The target was an HTH family transcriptional regulator from Rhizobium grahamii: MIEQDIFRALADSTRRTIFEKLANGSMNATMLRQGMDISQPAMSQHLAVLRAAGLVREQKDGRFVNYEVDPGGLALIAQWLARYRAYWPARIDDLKVLLKDMDQ

The starting binder was an antibody Fv: VH: QVQLVQSGAEVKKPGASVKVSCKASGYTFTDYYMNWVRQAPGQGLEWIGVIYPKNGGTWLDQKFKDRVTITVDKSTSTAYMELSSLRSEDTAVYYCARLDNHSYAFDYWGQGTLVTVSS VL: EIVLTQSPATLSLSPGERATLSCRASESVKLLKYNYLNWFQQKPGQPPKLLIHAASKLESGVPSRFSGSGSGTDFTLTISSLEPEDFAVYFCQQGLIAPPTFGGGTKVEIK

Folding the sequences together gives this model.
């Protein structure tokens, strides 16, 4: 399933942080790196993985490249969560491990 | 050119089964979800289910889950939908439709397959 | 399951007139900034044709007289000046909440 590619891409904590930042608004790679201790080449590689998984897409603004959440990948996550919502135990709250608990 | 070509019309008796095919061309078959949707004469559209051809995973509308099987043959780029225990209410045009990975919309449809269930 | 209610059921108009079609969802079909609401045109004997995705994004090859607007639960399809080929049935469809569901349709017919 396409979900395997999504989960593989989001298994990395850095890529989850990038995705969460982009969920709050589009931004370029320089802005994404603020508050993160990673190099520019590492950020570029993470963005490429997220793009290949359908989670992030480029948004052209003239000559500049901004990134945003891909609506296709977003819908797939939402659909996957809805299918399995009844299987999430009520007592699993360890950090919502969390990002596995994507109902937030 | 993306194209979805479906098998021909079928006439069935109540209690029988029907299997409709949808042959895809013009794109990488395994990269896109394939959906099945039906439309009774003069009526609206009703989603039946979906398959991801790469791994064969399926999701079905609850009203069909005990009667519908959706499969693919990757070697021929063909999706199949089989509906069993047919009733007269199953008389409809059955469509395959591709889900676009980015817009998350049904961007290409087959021509439709009329299935008539009559005693 | 999200119910999509289209109104009016039938819209009788002449070529050149403006058509305004309503679609209301029983629950929001918006996630982040994205509205998962699509519009289809269907003529007799033909499959549905996608016109608009994401509430307002016009599909390639669709004439600019078609436009979509709305957010969350209330959506509108507008045809600014009806051409003879525009007399058809129009469906809205949501894809955010499984199962995907369709509205009952609005038939745009010649007066």
């Amino acid at each position: 399933m396409i979900e395997q590619d999504i989960f593989r891409a989001l298994a990395d904590s850095t890529r989850r942080t990038i995705f969460e930042k982009l969920a709050n608004g589009s931004m370029n790679a320089t802005m994404l790196r603020q508050g993160m201790d990673i190099s520019q080449p590492a950020m570029s590689q993470h963005l490429a993985v997220l793009r290949a998984a359908g989670l992030v897409r480029e948004q052209k603004d003239g000559r500049f490249v901004n990134y945003e959440v891909d609506p296709g990948g977003l819908a797939l996550i939402a659909q996957w969560l809805a299918r399995y919502r009844a299987y999430w135990p009520a007592r699993i709250d360890d950090l919502k491990v969390l990002l596995k608990d994507m109902d937030q | 050119q993306v194209q979805l070509v479906q098998s021909g019309a079928e006439v069935k008796k109540p209690g029988a089964s029907v299997k409709v095919s949808c042959k895809a061309s013009g794109y990488t078959f395994t990269d896109y979800y394939m959906n099945w949707v039906r439309q009774a004469p003069g009526q609206g559209l009703e989603w039946i289910g979906v398959i991801y051809p790469k791994n064969g995973g399926t999701w079905l509308d609850q009203k069909f889950k005990d009667r519908v099987t959706i499969t693919v043959d990757k070697s021929t780029s063909t999706a199949y939908m089989e509906l069993s225990s047919l009733r007269s209410e199953d008389t409809a045009v059955y469509y395959c439709a591709r889900l676009d990975n980015h817009s998350y919309a049904f961007d290409y449809w087959g021509q439709g397959t009329l299935v008539t269930v009559s005693s | 399951e999200i119910v999509l209610t289209q109104s009016p059921a039938t819209l009788s108009l002449s070529p050149g007139e403006r058509a305004t079609l309503s679609c209301r969802a029983s629950e929001s079909v918006k996630l982040l900034k994205y509205n998962y609401l699509n519009w289809f045109q269907q003529k007799p004997g033909q499959p549905p044709k996608l016109l608009i995705h994401a509430a307002s994004k016009l599909e390639s090859g669709v004439p600019s007289r078609f436009s979509g607007s709305g957010s969350g639960t209330d959506f509108t399809l507008t045809i600014s000046s009806l051409e003879p080929e525009d007399f058809a049935v129009y469906f809205c469809q949501q894809g955010l909440i499984a199962p995907p569901t369709f509205g009952g349709g609005t038939k745009v017919e010649i007066k």

The site comprised the target's N-terminus, Ala23 and the largely helical stretch from Glu68 to Arg83. Binder residues carry H: (heavy chain) or L: (light chain) and are numbered sequentially along each chain; target residues have no prefix. All structures and effects on binding were computed, and are best read as plausible estimates rather than measurements. Each variant was compared with the reference, the best design up to that point.

## Variant 1

H:p.Asn101Arg altered a marginal contact, H:p.His102Arg a hydrogen-bonding partner of Asp70 and Gly72, and L:p.Tyr36Phe a tyrosine bonded to the Pro71 backbone. Predicted binding worsened greatly. No reliable pose emerged, although losing the histidine ring or tyrosine hydroxyl may have removed a polar anchor.

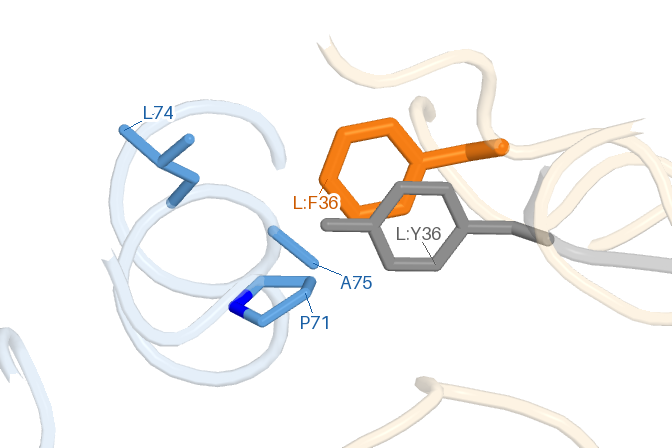
L:p.Tyr36Phe beside Pro71, Leu74 and Ala75, with the old side chain gray, the new orange and the target blue. The close-ups each come from a single predicted structure, whose polar contacts are dashed; the discussion ignores those that don't recur across predictions.

## Variant 2

H:p.Asn101Asp and H:p.His102Tyr changed neighbours that respectively grazed and hydrogen-bonded to Asp70. Introduced into the reference, they produced a large loss in predicted binding. The new contacts were uncertain; charge repulsion from Asp70 or loss of the histidine's bond could have contributed.

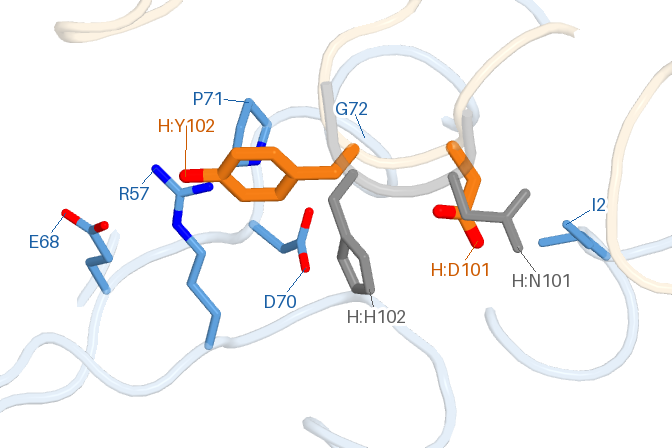
H:p.Asn101Asp and H:p.His102Tyr, overlaid on the reference pose near Asp70 and Gly72.

## Variant 3

H:p.Gly57Phe enlarged a residue without steady contacts, while L:p.Leu31Phe and L:p.Tyr34Trp changed two resting on Leu74, the tyrosine also bonding to the Val69 backbone. They rendered the binder far less potent in the prediction. Crowding was conceivable, but no dependable structure showed it.

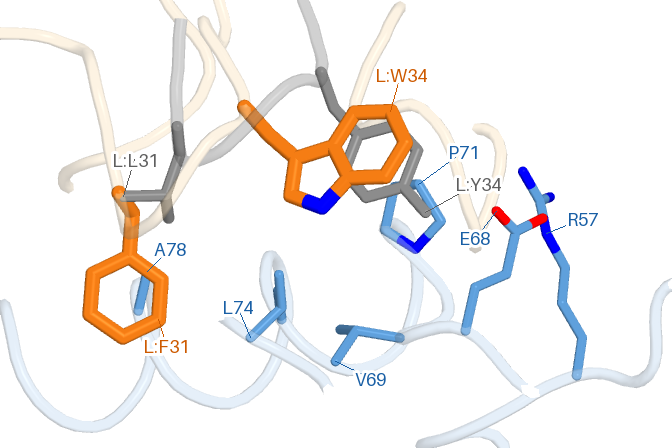
L:p.Tyr34Trp and L:p.Leu31Phe near Val69, Pro71 and Leu74.

## Variant 4

H:p.Trp59Asp removed a ring lying against Met1 and Arg83, while H:p.His102Met and L:p.Tyr36Leu replaced partners of Asp70 and Pro71. With these in place, the binder was expected to bind much worse. Its placement was unresolved, though neither methionine nor leucine was likely to reproduce the original side-chain hydrogen bonds.

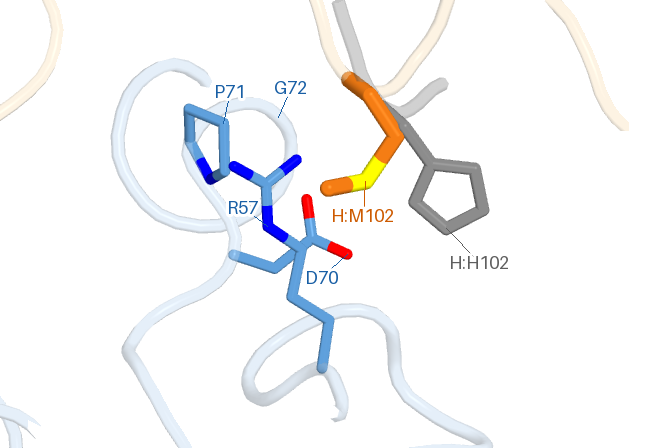
H:p.His102Met, overlaid on the reference pose near Asp70 and Gly72.

## Variant 5

H:p.Gly57Val, at a non-contacting position, accompanied L:p.Tyr36Leu at the Pro71 and Ala75 contact and L:p.Leu96Gln, where the backbone bonded to Gln79. Modelled binding dropped sharply. No trustworthy pose remained, and loss of the tyrosine's ring and hydroxyl was only one possible cause.

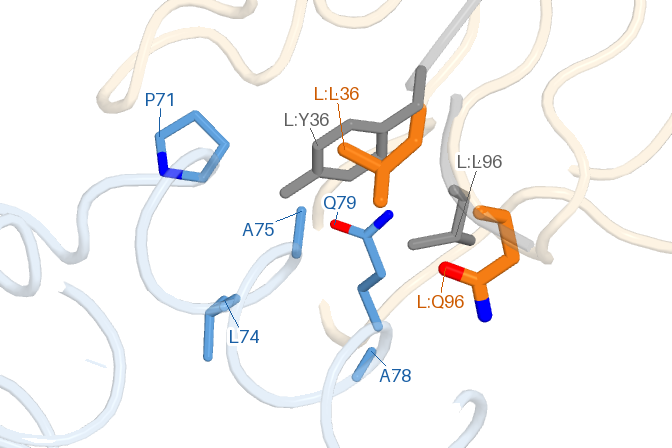
L:p.Tyr36Leu and L:p.Leu96Gln near Pro71, Ala75 and Gln79.

## Variant 6

H:p.Gly57Phe added a ring where glycine made no steady contact, and H:p.Trp59Asn took one away from Met1 and Arg83. The pair appeared to compromise computed binding severely. Contacts could not be assigned, but a third failure involving H:Gly57 suggested that this loop might need glycine's small size or flexibility.

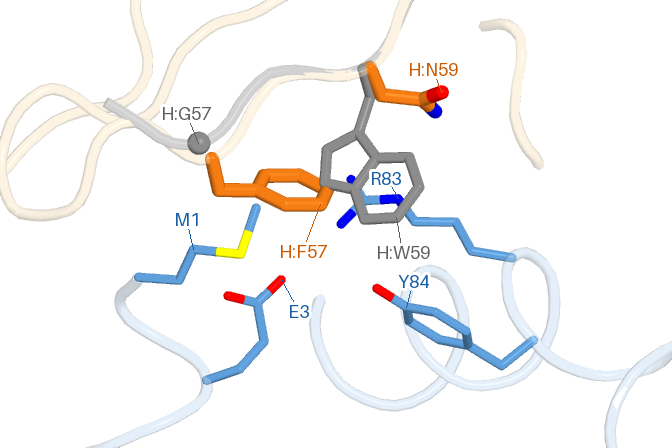
H:p.Trp59Asn and H:p.Gly57Phe, overlaid on the reference pose near Met1 and Arg83.

## Variant 7

H:p.Tyr33Arg replaced a ring touching Ile2 and Leu76, H:p.Trp59Tyr one touching Met1 and Arg83, and L:p.Leu32Met a leucine against Ala23 and Leu74. The predicted verdict was much weaker binding. The complex was poorly defined; a charge facing two hydrophobic residues was a plausible liability.

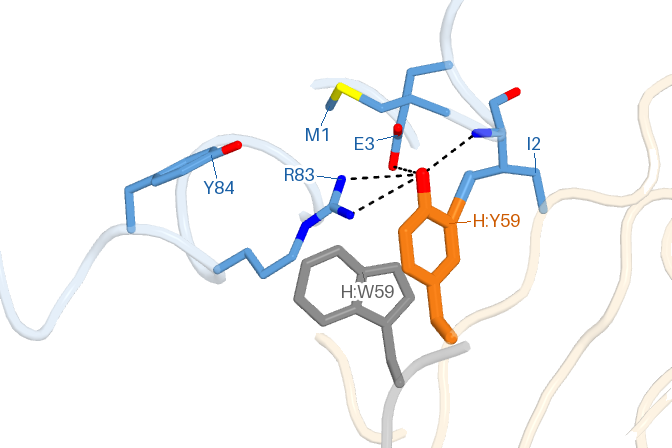
H:p.Trp59Tyr near Met1, Ile2 and Arg83.

## Variant 8

H:p.Tyr33Val shortened the contact with Ile2 and Leu76, H:p.Trp59Gln altered that with Met1 and Arg83, and L:p.Leu31Trp added bulk against Leu74. Together they produced a large predicted loss. No pose was convincing, leaving lost packing on Ile2 and crowding at Leu74 as conjectures.

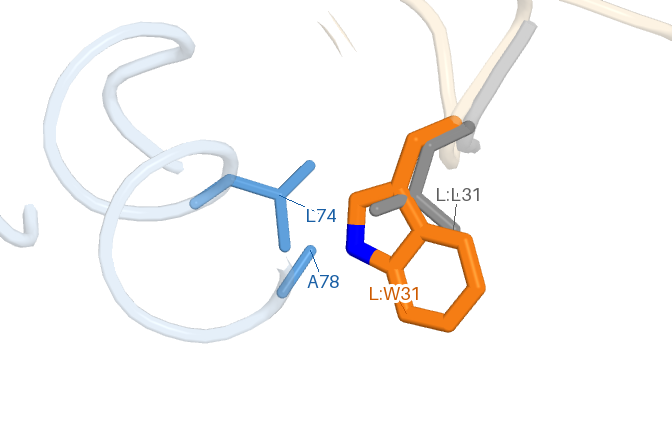
L:p.Leu31Trp, overlaid on the reference pose near Leu74 and Ala78.

## Variant 9

L:p.Leu31Asn made a Leu74 contact polar, and L:p.Tyr34Phe removed the hydroxyl bonded to the Val69 backbone. They left the modelled binder far less potent. Although its geometry was uncertain, poorer hydrophobic cover of Leu74 may have mattered.

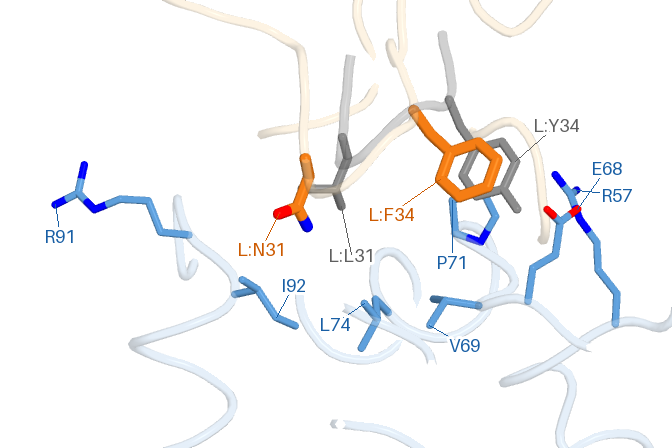
L:p.Tyr34Phe and L:p.Leu31Asn near Val69, Pro71 and Leu74.

## Variant 10

H:p.Tyr52Ile replaced a ring against Met1 and Ile2, while L:p.Tyr34Phe and L:p.Tyr36Phe removed hydroxyls bonded to the Val69 and Pro71 backbones. The resulting binder was expected to bind far worse. Phenylalanine cannot form those bonds, but without a reliable pose the cause remained open.

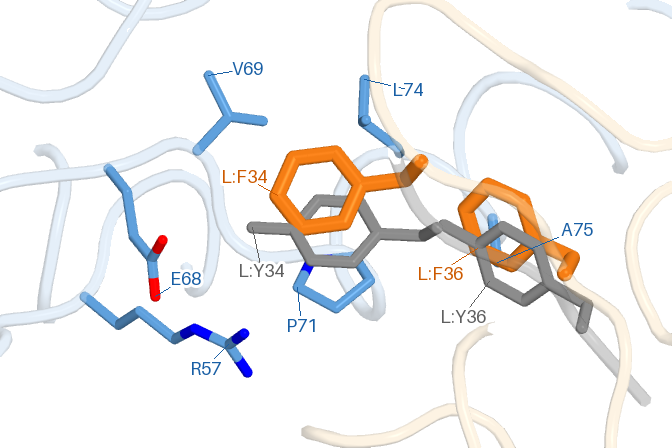
L:p.Tyr34Phe and L:p.Tyr36Phe near Val69, Pro71 and Ala75.

## Variant 11

H:p.Asp31Glu lengthened a residue that skimmed Ile2, and H:p.Asn55Ala trimmed one resting on Met1. Predicted binding stayed about level, and the reference was retained. Neither new side chain made steady contact, suggesting that the original contacts had contributed little.

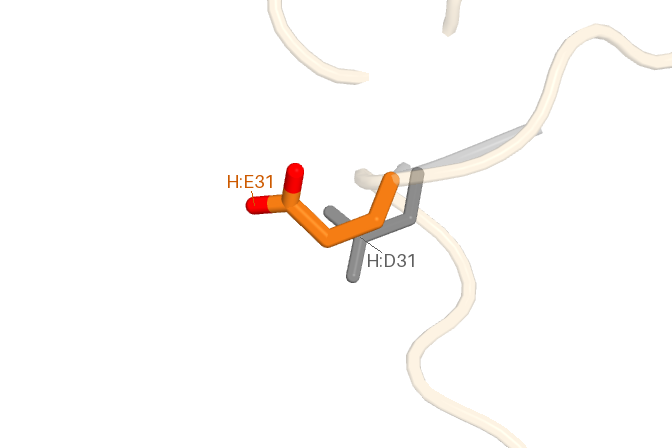
H:p.Asp31Glu, with no target residue near enough to draw.

## Variant 12

H:p.Trp59Tyr changed the ring against Met1 and Arg83, and L:p.Tyr34Trp the ring against Val69, Pro71 and Leu74. The pair appeared roughly neutral for computed binding and was not kept. H:Tyr59 touched and hydrogen-bonded to Arg83, whereas L:Trp34 lay against Glu68 and Pro71 without the Val69 bond. Either both were tolerated or their effects cancelled.

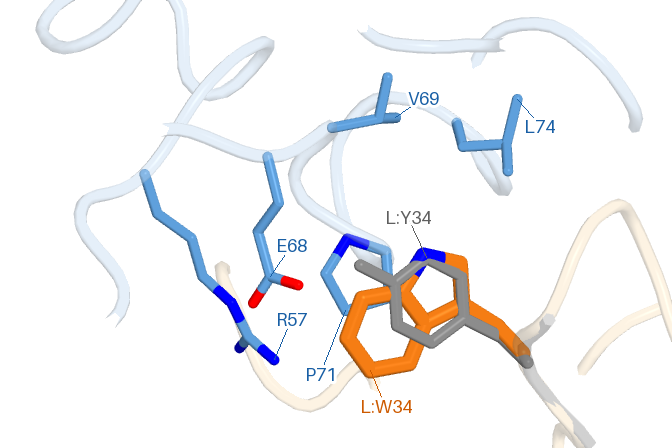
L:p.Tyr34Trp near Glu68, Val69 and Pro71.

## Variant 13

H:p.Trp59Gln replaced the ring on Met1 and Arg83, H:p.Asn101Arg a residue loosely adjoining Asp70, and L:p.Gly95Ile one bonded through its backbone to Gln79. Predicted binding improved, and this variant became the reference.

H:Gln59 touched Ile2 and hydrogen-bonded to Arg83, H:Arg101 brushed Ala52 through Gly54, and L:Ile95 kept the Gln79 bond. Elsewhere, H:Tyr33 bonded to the Ile2 backbone, H:Val50 met Ile2, and H:Tyr52 exchanged Met1 packing for a bond to Asp5. H:His102 lost its Gly72 bond and H:Tyr104 its packing against Gln79. A better-seated target N-terminus may explain the gain, though no single replacement could be credited.

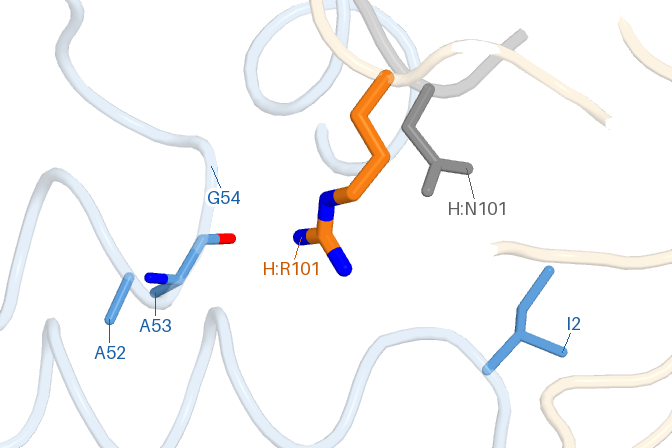
H:p.Asn101Arg near Ile2, Ala52, Ala53 and Gly54.

## Variant 14

L:p.Leu96Val shortened a residue that touched Ala75 and bonded through its backbone to Gln79; L:p.Ile97Gly pared back one that grazed Gln79. They produced a gain in predicted binding and were carried forward. L:Val96 retained only glancing contacts, the L:Gly97 backbone took up the Gln79 bond, and L:Leu32 gained contact with Val69. Glycine's flexibility may have let the loop fit the target helix better.

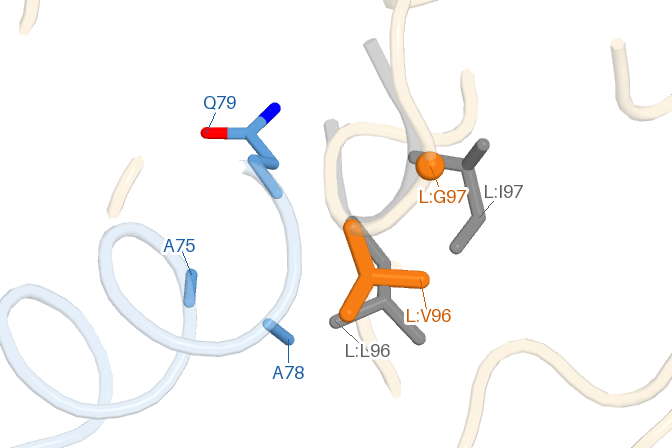
L:p.Leu96Val and L:p.Ile97Gly near Ala75, Ala78 and Gln79.

## Variant 15

H:p.Arg101Ser removed an arginine by then bonded to the Ala52 backbone, alongside L:p.Ile95Leu at a Gln79 contact and L:p.Val96Leu at a marginal one. These rendered the binder much less potent in the prediction. H:Ser101 only brushed Asp70, while both leucines bonded to Gln79 through their backbones. H:Tyr52 and H:Lys54 lost their links to Asp5, suggesting that the heavy chain had shifted, perhaps for want of arginine's reach.

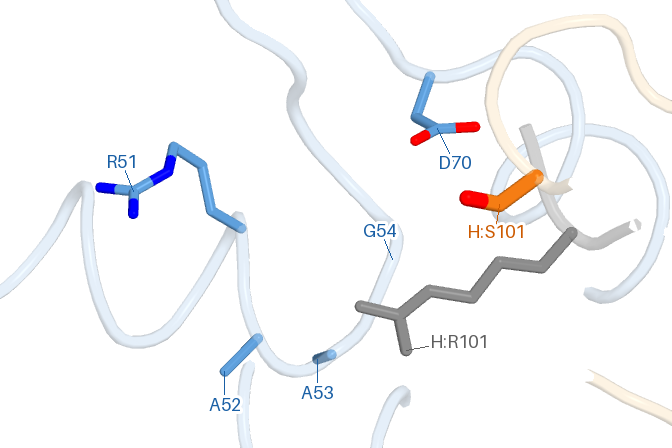
H:p.Arg101Ser near Ala52, Gly54 and Asp70.

## Variant 16

H:p.Tyr52Gly removed a side chain engaging Ile2 and Asp5, and L:p.Ile95Gly restored glycine at a Gln79 contact. With both in place, binding was expected to be far weaker. The Gln79 bond survived, but H:Gly52 scarcely reached Ile2, and the H:Lys54 salt bridge to Asp5 vanished along with bonds to the Met1 and Ile2 backbones. The tyrosine had probably supported this network.

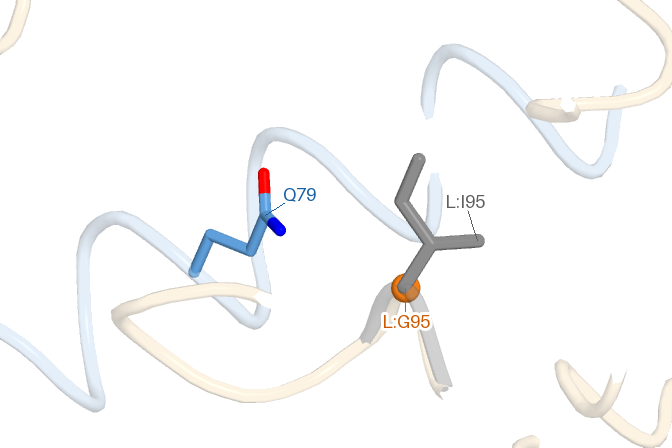
L:p.Ile95Gly beside Gln79.

## Variant 17

H:p.Tyr33Leu replaced a partner of Ile2 and Leu76, H:p.Gly57Val a residue skimming Met1 and Ile2, and H:p.His102Tyr the partner of Asp70. Modelled binding fell steeply. H:Leu33 made no steady contact, H:Val57 touched Ile2, and H:Tyr102 bonded instead to Arg57 through its backbone. Links to Met1 and Asp5 also disappeared, and the new contacts apparently could not compensate.

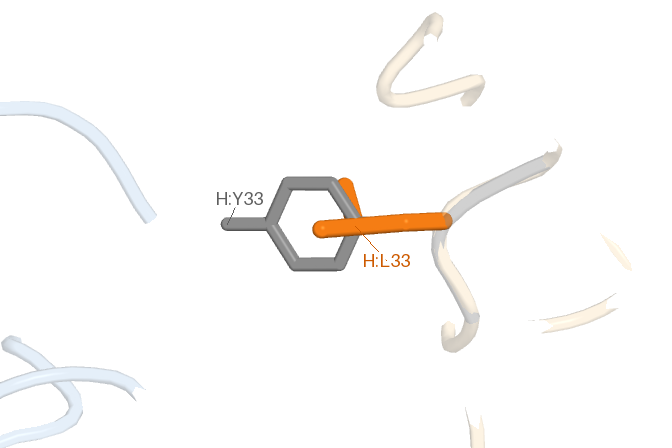
H:p.Tyr33Leu, with the old binder overlaid on the new pose and no target residue within drawing range.

## Variant 18

H:p.Thr58Val changed a residue grazing Ile2, and L:p.Leu31Val shortened one against Leu74. The pair appeared about neutral for predicted binding and was not adopted. Both contacts persisted, although L:Ala98 no longer rested on Gln79. A smaller aliphatic side chain seemed sufficient beside Leu74.

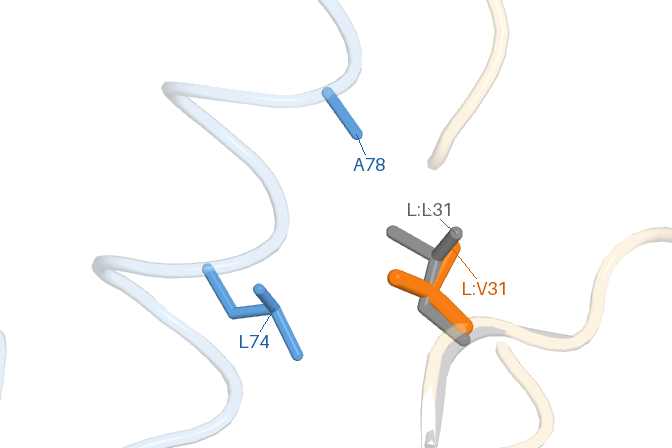
L:p.Leu31Val near Leu74 and Ala78.

## The resulting design

The best design was variant 14: VH: QVQLVQSGAEVKKPGASVKVSCKASGYTFTDYYMNWVRQAPGQGLEWIGVIYPKNGGTQLDQKFKDRVTITVDKSTSTAYMELSSLRSEDTAVYYCARLDRHSYAFDYWGQGTLVTVSS VL: EIVLTQSPATLSLSPGERATLSCRASESVKLLKYNYLNWFQQKPGQPPKLLIHAASKLESGVPSRFSGSGSGTDFTLTISSLEPEDFAVYFCQQIVGAPPTFGGGTKVEIK

It carried H:p.Trp59Gln, H:p.Asn101Arg, L:p.Gly95Ile, L:p.Leu96Val and L:p.Ile97Gly, and was predicted to bind far better than the starting Fv, through a confidently modelled interface.

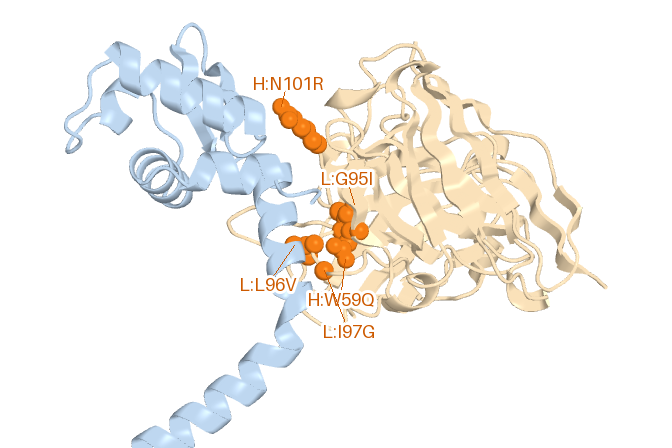
The final complex, with the target pale blue, the binder pale orange and side chains differing from the start as orange spheres.

At the target's N-terminus, the predictions favored side chains that both packed and hydrogen-bonded: H:Tyr33 and H:Tyr52 around Ile2, supported by the positive H:Lys54 at Asp5. Further polar anchors came from H:Gln59 at Arg83, the long H:Arg101 at Ala52 and H:His102 at Asp70, while H:Tyr104 covered the helix.

In the light chain, they favored aliphatic residues at L:31 and L:32 against Leu74, L:Lys33 opposite Glu68, and tyrosines at L:34 and L:36 bonding to target backbone, although tryptophan was tolerated at L:34 in one pairing. Gln79 was held by the backbones of L:Ile95 and L:Gly97, so loop shape probably mattered most there.

The predictions disfavored variants that replaced H:Tyr33, H:Tyr52, H:His102 or L:Tyr36, shortened H:Arg101, enlarged H:Gly57, or made L:31 aromatic or polar. Because every variant combined replacements, these preferences remained inferences about individual positions.